# Reshaping a nanobody's interface with a RidA family protein

The starting design was a 116-residue nanobody directed at a bacterial RidA family protein. All structures and binding outcomes here were computed, and none was measured.

Target sequence: MIAVDAAPKAIGPYSQAVAANGFVYTSGVIPRDAAGQVMQGDIQPQVNRVFDVQEAVLAGADCSLKDVVKVTVYMTELGDFAKMNEAYGKRFGDHRPARTTIQAAKLPAGAALEIDMVAACGR

Starting nanobody: QVQLQESGGGLVQAGGSLRLSCVASGRSISSLNTVWFRQAPGKERKFVAAIFSDITVYAESVKGRFTISRDNAKNTVHLQMNSLKPEDTAVYYCHSFDTETYKSYWGKGTQVTVSS

Co-folded model of the target and the binder:
């Protein structure tokens, strides 16, 4: 069980991340600002915020974005796909994890974006 | 063109304290996600602490003893290291990722030696 004090705490019966069999599985993260409010407006700042949180959670497990092998992206509006994809790609740089992207009917707290990750740490 | 310079390393007795600094030039520290790593002789580089915007995170081995902070006026990230132990002996590296240009930078490192 992995918990990072500065990252959003789990709200419910789950962990920020779980380590098992050489992998770290992160919980889905929605973009909350420093005040805890769900971010609105342009999708690219929301992507960057989610990546900052996910990277912090991974760092707490001694992992990095370079260790990520699978990403799932949930959006409430795929019309933002191209802009989301641009910020996403820049965060990973040359690293290309497997990815699923879907449009969800609704996300927690009215969020427009949620992302989870699986990392293979130690490599 | 961003450059990072670490300072504040040295020799210290177990139980003592050191404060490391990572001074950035060429970019505001507020645009950088900054991480401290350390590398003991013959070992892999290991995560110590990070500061991303308002998020701080620590390796379990340093929680409660080390504090990372940012001084925007001096364009500097600090690592306050208290209650130092011989196993904290390593070269400490500052790494920053620029969230606006998406480029990464490394400092050259500063030696910390903790004697018993």
């Amino acid at each position: 069980m992995i918990a990072v004090d500065a990252a959003p705490k789990a709200i419910g019966p789950y962990s920020q991340a779980v380590a098992a069999n050489g992998f770290v599985y992160t919980s889905g993260v929605i973009p909350r600002d420093a005040a805890g409010q769900v971010m609105q407006g342009d999708i690219q700042p929301q992507v960057n915020r989610v990546f900052d949180v996910q990277e912090a959670v991974l760092a707490g497990a001694d992992c990095s974005l370079k260790d990520v092998v699978k990403v799932t992206v949930y959006m409430t509006e795929l019309g933002d796909f191209a802009k989301m994809n641009e910020a996403y790609g820049k965060r990973f740089g040359d690293h290309r994890p497997a990815r699923t992207t879907i449009q969800a009917a609704k996300l927690p707290a009215g969020a427009a974006l949620e992302i989870d990750m699986v990392a293979a740490c130690g490599r | 063109q961003v450059q990072l310079q670490e300072s504040g390393g040295g020799l210290v007795q177990a139980g003592g304290s050191l404060r490391l600094s990572c001074v950035a030039s060429g970019r505001s520290i507020s645009s950088l996600n900054t991480v401290w790593f350390r590398q003991a002789p013959g070992k892999e580089r290991k995560f110590v602490a990070a500061i991303f915007s308002d998020i701080t995170v620590y390796a379990e081995s340093v929680k409660g003893r080390f504090t990372i902070s940012r001084d925007n006026a001096k364009n500097t990230v600090h690592l306050q290291m208290n209650s130092l132990k011989p196993e904290d002996t390593a070269v400490y590296y500052c790494h920053s990722f620029d969230t606006e240009t998406y480029k990464s930078y490394w400092g050259k490192g500063t030696q910390v030696t903790v004697s018993s």

Numbering runs sequentially along each chain, without an antibody scheme.

The nanobody's CDR2 loop lay along a target helix. Its Phe52, Ile55 and Val57 covered the target's Asp52, Val53, Glu55 and Ala56, while its Asp54 paired with target Arg49. Framework Phe47 rested on target Ala59, CDR1 Asn33 hydrogen-bonded to target Asp52, and CDR3 Tyr102 reached target Asn48, Lys90 and Arg91.

Each round made swaps in the parent, the best design up to then. Swapped residues always belong to the nanobody, and the partners they touched to the target.

## Round 1: p.Phe52Tyr + p.Ser53Asn

Phe52 lay against Asp52, Glu55 and Ala56, and Ser53 grazed Arg49. The variant seemed, in the prediction, to bind far less strongly than the parent. No reliable pose emerged, so any explanation is tentative, but the added hydroxyl or bulkier amide may have crowded the helix.

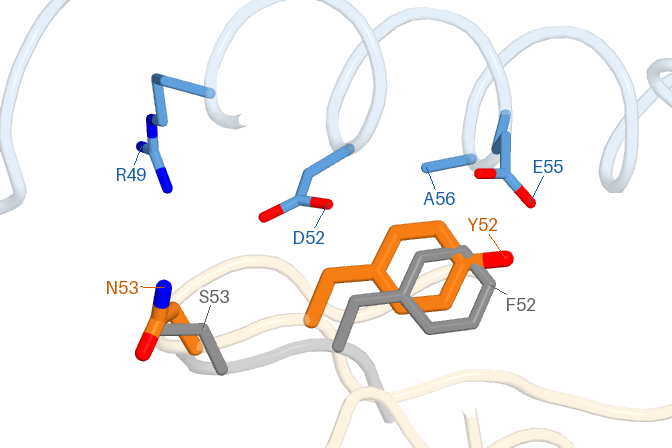
Swaps p.Phe52Tyr + p.Ser53Asn near target Arg49, Asp52, Glu55 and Ala56, with old side chains gray, new ones orange and target residues blue. Only one of the repeated predictions is pictured each time, with dashes for its possible hydrogen bonds; the text follows the consensus of the predictions, so the two can differ.

## Round 2: p.Phe52Tyr + p.Ile55Thr

Phe52 covered the middle of the helix, and Ile55 touched Arg49, Asp52 and Val53. These swaps were predicted to hinder binding severely. The nanobody could not be placed with confidence. Both swaps added hydroxyls, which can be costly to bury without a hydrogen-bond partner.

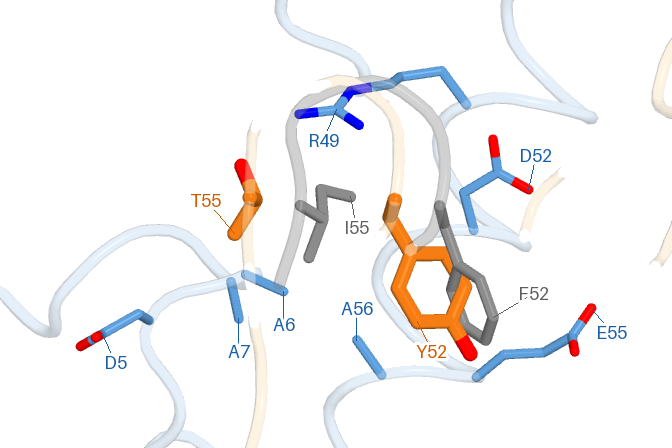
Swaps p.Phe52Tyr + p.Ile55Thr near target Ala6, Arg49, Asp52 and Ala56.

## Round 3: p.Ser53Asp + p.Asp54Trp + p.Ile55Val

Ser53 and Ile55 bordered Arg49, while Asp54 formed a salt bridge with it and touched Ala34. Relative to the parent, the modelled swaps strongly disfavored complex formation. The pose was uncertain. Tryptophan could not keep the salt bridge, and an aspartate next door apparently did not compensate.

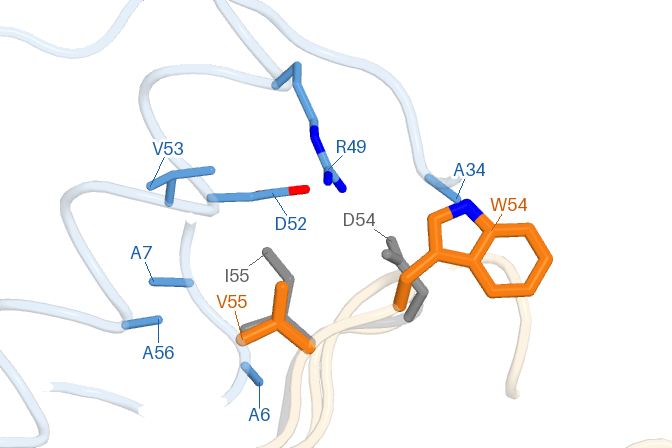
Swaps p.Asp54Trp + p.Ile55Val, overlaid on the parent's pose, near target Ala34, Arg49 and Val53.

## Round 4: p.Phe52Leu + p.Tyr102Thr

Phe52 sat on the helix, while Tyr102 hydrogen-bonded to Asn48 and leaned on Lys90 and Arg91. Predicted affinity declined sharply. With no dependable pose, the effects of removing these two rings could not be separated.

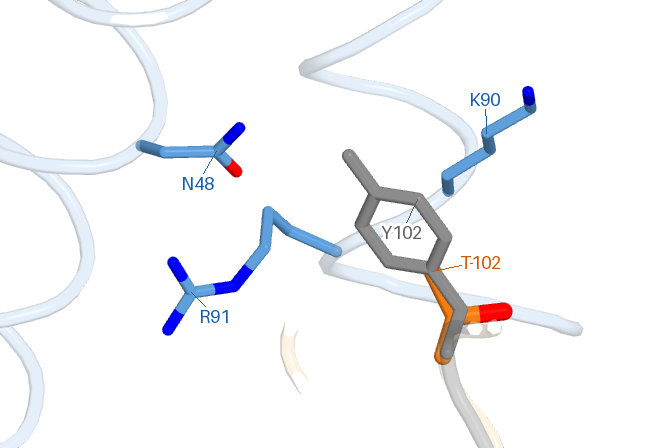
Swap p.Tyr102Thr, overlaid on the parent's pose, near target Asn48, Lys90 and Arg91.

## Round 5: p.Phe52Ile + p.Ser104Glu

Phe52 touched Asp52, Glu55 and Ala56, whereas Ser104 in CDR3 had no steady partner. On this prediction, the swaps made binding stronger, and the variant became the parent.

Ile52 kept the ring's partners, and Glu104 formed a salt bridge with Lys66. Nanobody Ser53 gained contact with Asp52, and Ile55 traded Arg49 for Ala56. A more compact side chain may have seated CDR2 better, though the new charge pair could also explain the gain.

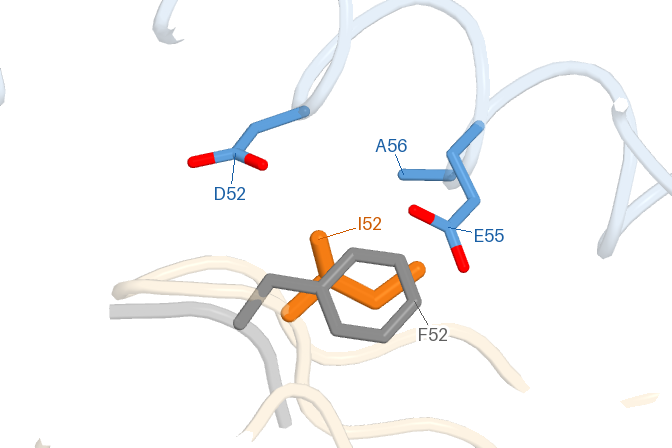
Swap p.Phe52Ile near target Asp52, Glu55 and Ala56.

## Round 6: p.Ser53Glu + p.Val57Trp + p.Tyr102Asn

Ser53 hydrogen-bonded to Arg49 and touched Asp52, Val57 covered Ala56 and Ala59, and Tyr102 still met Asn48, Lys90 and Arg91. The variant appeared to bind much more weakly than the parent in the model. It found no convincing placement. Glutamate may have repelled Asp52, and tryptophan may have been too large for the alanine patch.

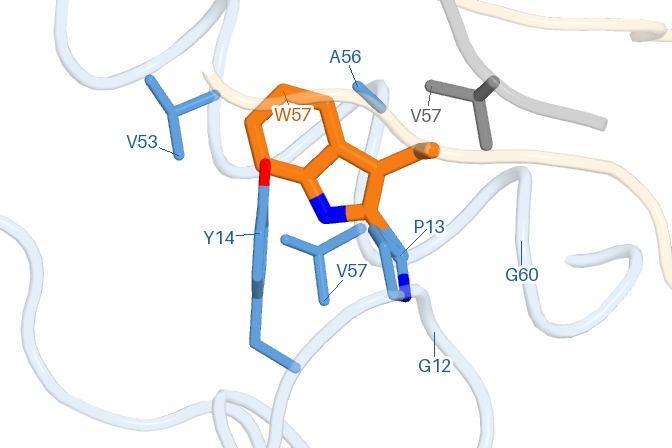
Swap p.Val57Trp near target Pro13, Tyr14, Val53 and Ala56.

## Round 7: p.Ser53Tyr + p.Asp54Glu

Ser53 sat against Arg49 and Asp52, and Asp54 engaged Arg49 and Ala34. For this nanobody, the pair was expected to hinder binding greatly. No trustworthy pose resulted. Glutamate preserved the charge, so its extra length or the tyrosine's bulk was the likelier problem.

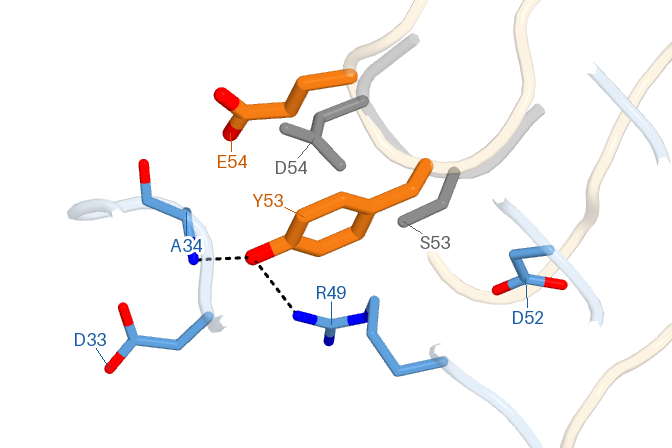
Swaps p.Ser53Tyr + p.Asp54Glu near target Ala34, Arg49 and Asp52.

## Round 8: p.Leu32Phe + p.Tyr102Gly

Leu32 in CDR1 had no lasting contact, while Tyr102 engaged Asn48, Lys90 and Arg91. The swaps were computed to favor complex formation, and both were carried forward.

Phe32 also lacked a partner, and Gly102 only brushed Lys90. However, nanobody Asn33 gained a hydrogen bond to Glu55, Thr99 settled on Arg91, and Glu100 made a backbone hydrogen bond with Lys90. Glycine may have let CDR3 approach in a way threonine and asparagine could not, although Phe32 might have contributed indirectly.

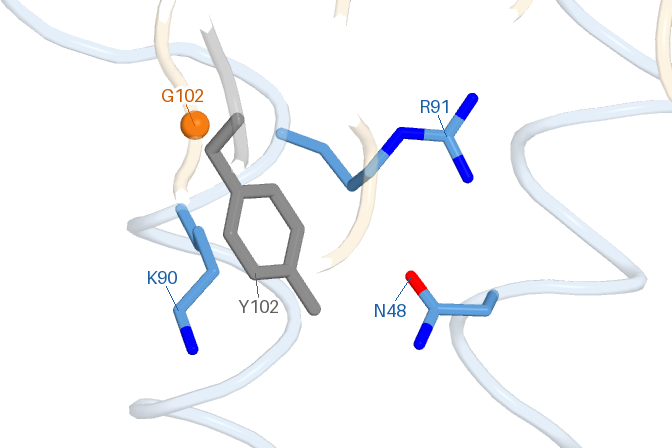
Swap p.Tyr102Gly near target Asn48, Lys90 and Arg91.

## Round 9: p.Ile52Ala + p.Ile55Lys

Ile52 retained its helix contacts, and Ile55 nestled among Ala6, Ala7, Val53 and Ala56. Computed affinity fell steeply. The pose was unresolved, plausibly because alanine covered less surface and lysine brought charge into a nonpolar patch.

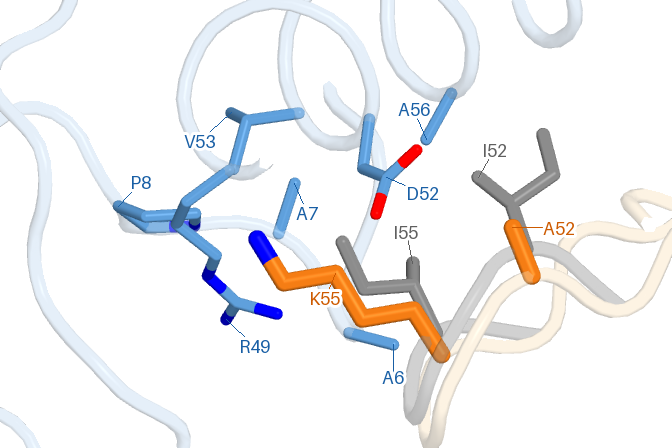
Swaps p.Ile52Ala + p.Ile55Lys, overlaid on the parent's pose, near target Ala6, Val53 and Ala56.

## Round 10: p.Ser31Leu + p.Ser53Gly + p.Phe97Leu

Ser31 had no regular partner, Ser53 engaged Arg49 and Asp52, and Phe97 in CDR3 lay on Arg91. The prediction was for stronger binding, making this variant the parent.

The pose shifted. Leu97 met Leu65, Gly53 skimmed Asp52, and Leu31 still had no steady contact. The backbone of nanobody Gly102 now hydrogen-bonded to Lys66 and to the backbone of Lys90, while Asn33 pressed against Glu55. In exchange, the nanobody lost Glu104's salt bridge, Glu100's hydrogen bond and Val57's contact with Ala59. Smaller residues at 53 and 97 may have permitted a closer fit.

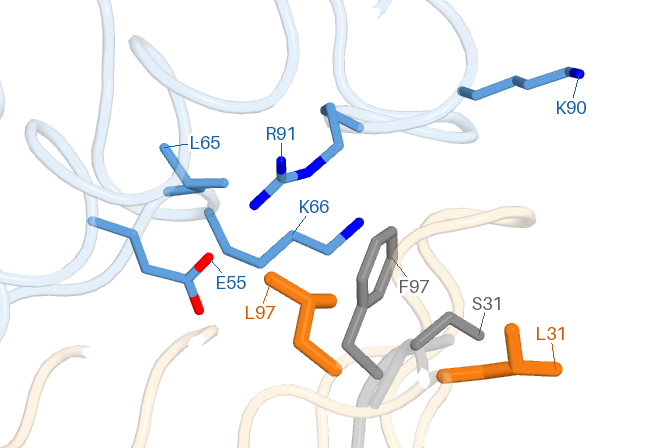
Swaps p.Ser31Leu + p.Phe97Leu with target Glu55, Leu65, Lys66 and Arg91.

## Round 11: p.Gly53Asp + p.Ile55His

Gly53 lay just beside Asp52, and Ile55 contacted Ala6, Asp52, Val53 and Ala56. The variant was predicted to bind far less tightly than the parent. Its placement was unreliable. Aspartate probably faced a like charge, and histidine's polar ring may have suited the patch poorly.

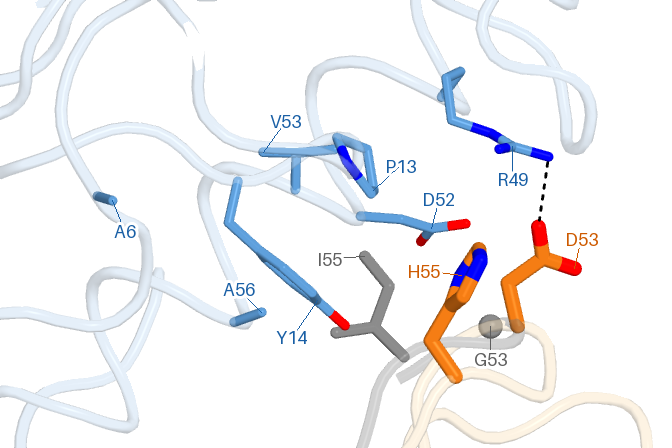
Swaps p.Gly53Asp + p.Ile55His near target Ala6, Arg49, Asp52 and Val53.

## Round 12: p.Thr101Ser + p.Glu104Lys

Thr101 lightly touched Lys90 and Gly93, and Glu104 rested against Lys66. In the model, these swaps badly hindered binding. No credible pose was found. Placing a positive charge beside Lys66 was a likelier cause than losing threonine's methyl group.

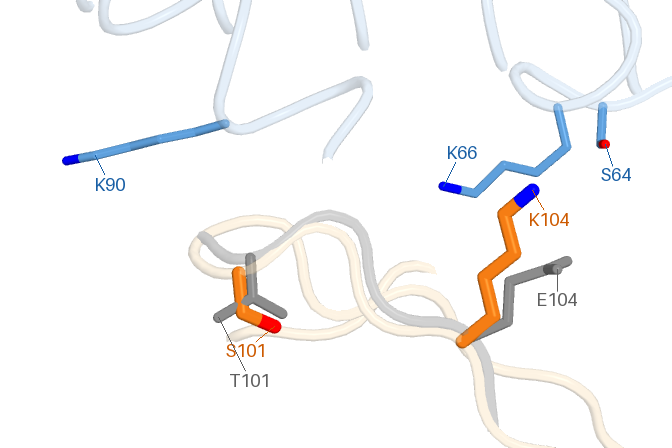
Swaps p.Thr101Ser + p.Glu104Lys, overlaid on the parent's pose, near target Ser64, Lys66 and Lys90.

## Round 13: p.Thr56Ile + p.Glu104Phe

Thr56 in CDR2 had no consistent contact, and Glu104 adjoined Lys66. Relative to the parent, the swaps were predicted to disfavor complex formation. Ile56 grazed Ala6, Phe104 still lay on Lys66, and nanobody Phe47 reached Gly60. These contacts did not explain the decline, though glutamate's charge may have helped even without a salt bridge.

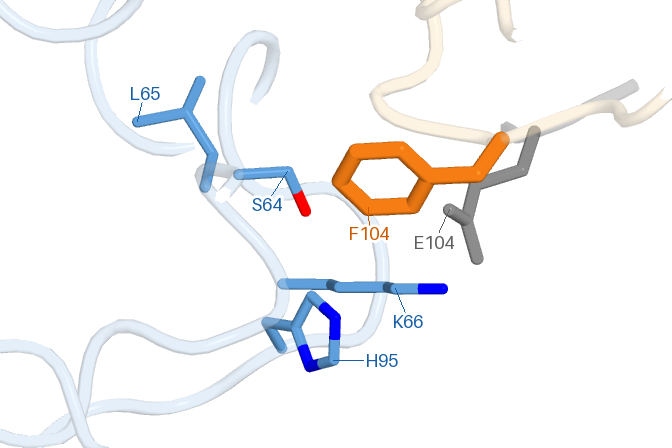
Swap p.Glu104Phe near target Ser64, Leu65, Lys66 and His95.

## Round 14: p.Ile52Arg + p.Val57Met

Ile52 spanned Asp52, Glu55 and Ala56, and Val57 also touched Ala56. Expected affinity dropped substantially. The model gave no firm pose. Despite the acidic partners on offer, arginine may have been too long for this site, as may methionine at 57.

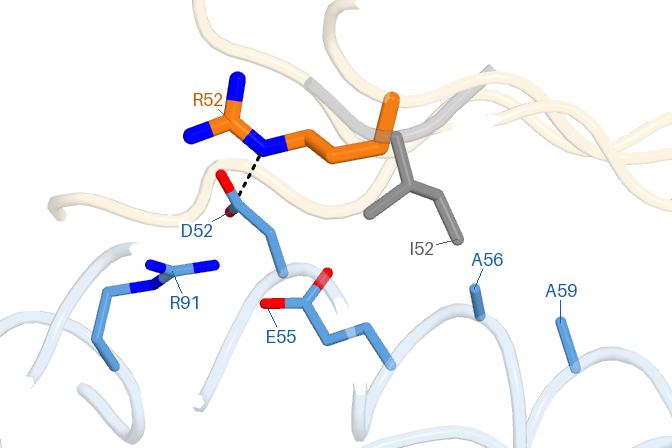
Swap p.Ile52Arg near target Asp52, Glu55, Ala56 and Ala59.

## Round 15: p.Ile55Thr + p.Leu97Val + p.Thr101Tyr

Ile55 bridged Ala6 and the helix, Leu97 met Leu65, and Thr101 brushed Lys90 and Gly93. On this prediction, the swaps made binding much weaker.

Thr55 kept only Ala6, Val97 merely skimmed Glu55, and Tyr101 added no partners. Nanobody Phe47 gained Gly60, but Asp54 lost its salt bridge and Val57 left Ala56. The shorter side chains at 55 and 97 probably loosened both loops.

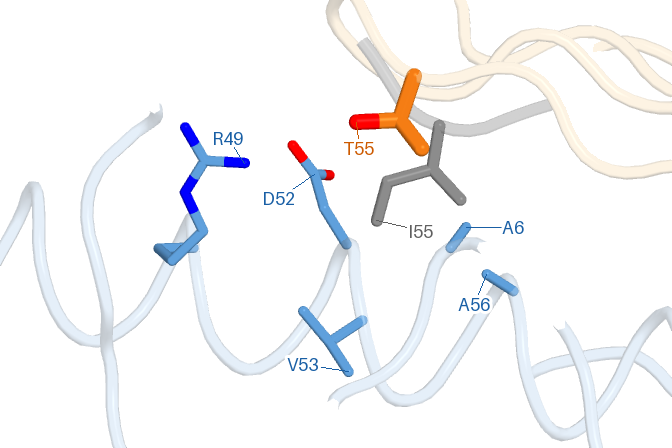
Swap p.Ile55Thr near target Ala6, Asp52, Val53 and Ala56.

## Round 16: p.Asp54Tyr + p.Ile55Phe + p.Glu100Trp

Asp54 paired with Arg49, Ile55 covered its nonpolar patch, and Glu100 made slight contact with Lys90. The modelled variant seemed to bind far less strongly than the parent. Its position was uncertain. The aromatics removed the salt-bridging charge and may have overfilled the interface.

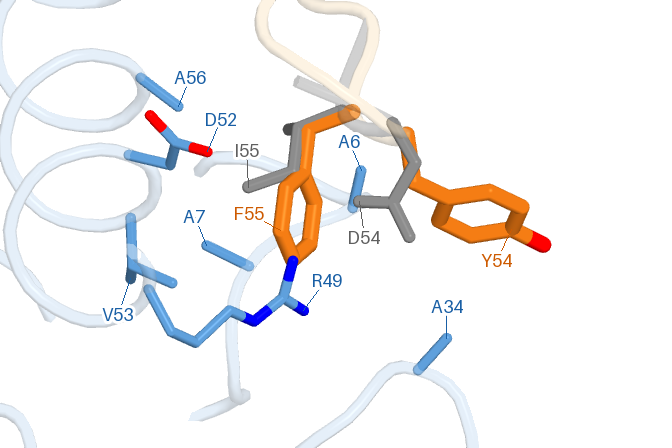
Swaps p.Asp54Tyr + p.Ile55Phe, overlaid on the parent's pose, near target Ala6, Arg49 and Val53.

## Round 17: p.Ile55Lys + p.Thr99Asn + p.Gly102Val

Ile55 lay between Ala6 and the helix, Thr99 touched Arg91, and Gly102's backbone bonded to Lys66 and Lys90. The combination was computed to hinder binding heavily. No clear pose formed. Lysine again put charge on a nonpolar patch, and valine may have obstructed the backbone's approach.

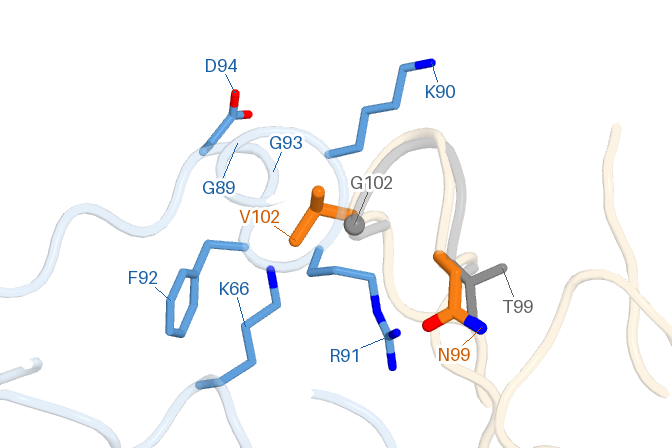
Swaps p.Thr99Asn + p.Gly102Val, overlaid on the parent's pose, near target Lys66, Lys90 and Arg91.

## Round 18: p.Asn33Tyr + p.Ala50Glu

Asn33 hydrogen-bonded to Asp52 and Glu55, and Ala50 in CDR2 grazed Ala59. Against the parent, the swaps were predicted to disfavor complex formation markedly. The complex had no reliable arrangement. Tyrosine probably could not reproduce the amide's bonds, and glutamate added charge near an already acidic helix.

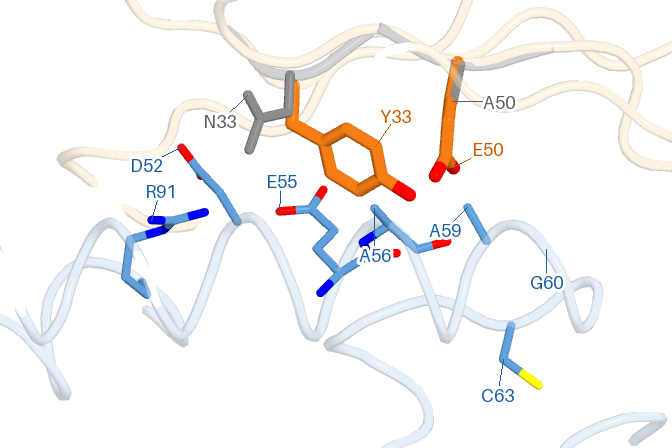
Swaps p.Asn33Tyr + p.Ala50Glu near target Asp52, Glu55 and Ala59.

## Round 19: p.Ile52Phe + p.Leu97Ile

Ile52 sat on Asp52, Glu55 and Ala56, and Leu97 on Leu65. Predicted affinity declined greatly.

Phe52 kept those partners and added Ala59, but Ile97 left Leu65 and only brushed Glu55. Nanobody Ile55 moved from Ala56 to Arg49, and nanobody Lys63 formed a salt bridge with Asp5. The ring may have displaced CDR2, while isoleucine, like valine, seemed the wrong shape to reach Leu65.

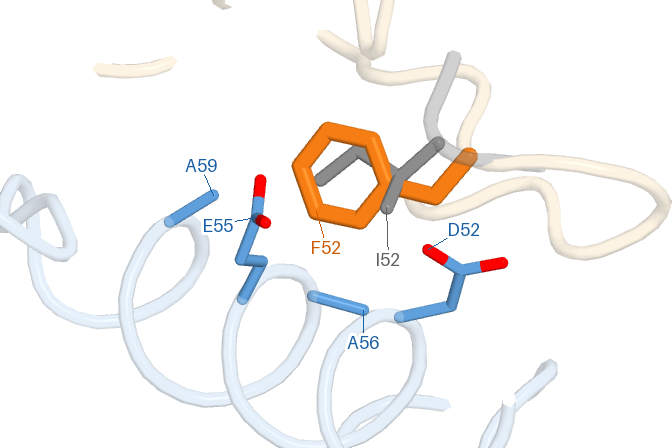
Swap p.Ile52Phe near target Asp52, Glu55, Ala56 and Ala59.

## The resulting design

The round 10 variant was best overall, with a confidently modelled interface and far stronger predicted binding than the start. It carried p.Ser31Leu + p.Leu32Phe + p.Phe52Ile + p.Ser53Gly + p.Phe97Leu + p.Tyr102Gly + p.Ser104Glu.

Final nanobody: QVQLQESGGGLVQAGGSLRLSCVASGRSISLFNTVWFRQAPGKERKFVAAIIGDITVYAESVKGRFTISRDNAKNTVHLQMNSLKPEDTAVYYCHSLDTETGKEYWGKGTQVTVSS

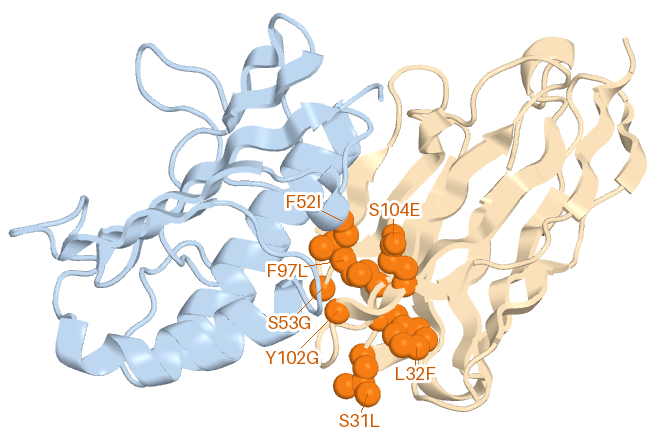
The whole final complex, with the target pale blue, the nanobody pale orange and side chains that differ from the start as orange spheres.

## What this target wants

No swap was tested alone, so each preference is an inference. Along the target's main helix, the predictions favored compact hydrophobic side chains: nanobody Ile52, Ile55 and Val57 around target Val53 and Ala56, with Phe47 on Ala59 and Asp62. Short polar residues completed the fit, Asn33 bonding to Asp52 and Glu55, and Asp54 to Arg49.

In CDR3, they favored Leu97 against Leu65, Thr99 on Arg91, a glycine at 102 offering its backbone to Lys66 and Lys90, and an acidic residue at 104 beside Lys66.

The predictions argued against anything larger than serine at nanobody position 53, any of the tested replacements for Asp54 or Ile55, added bulk at 52 or 57, valine or isoleucine at 97, and positive charge at 104.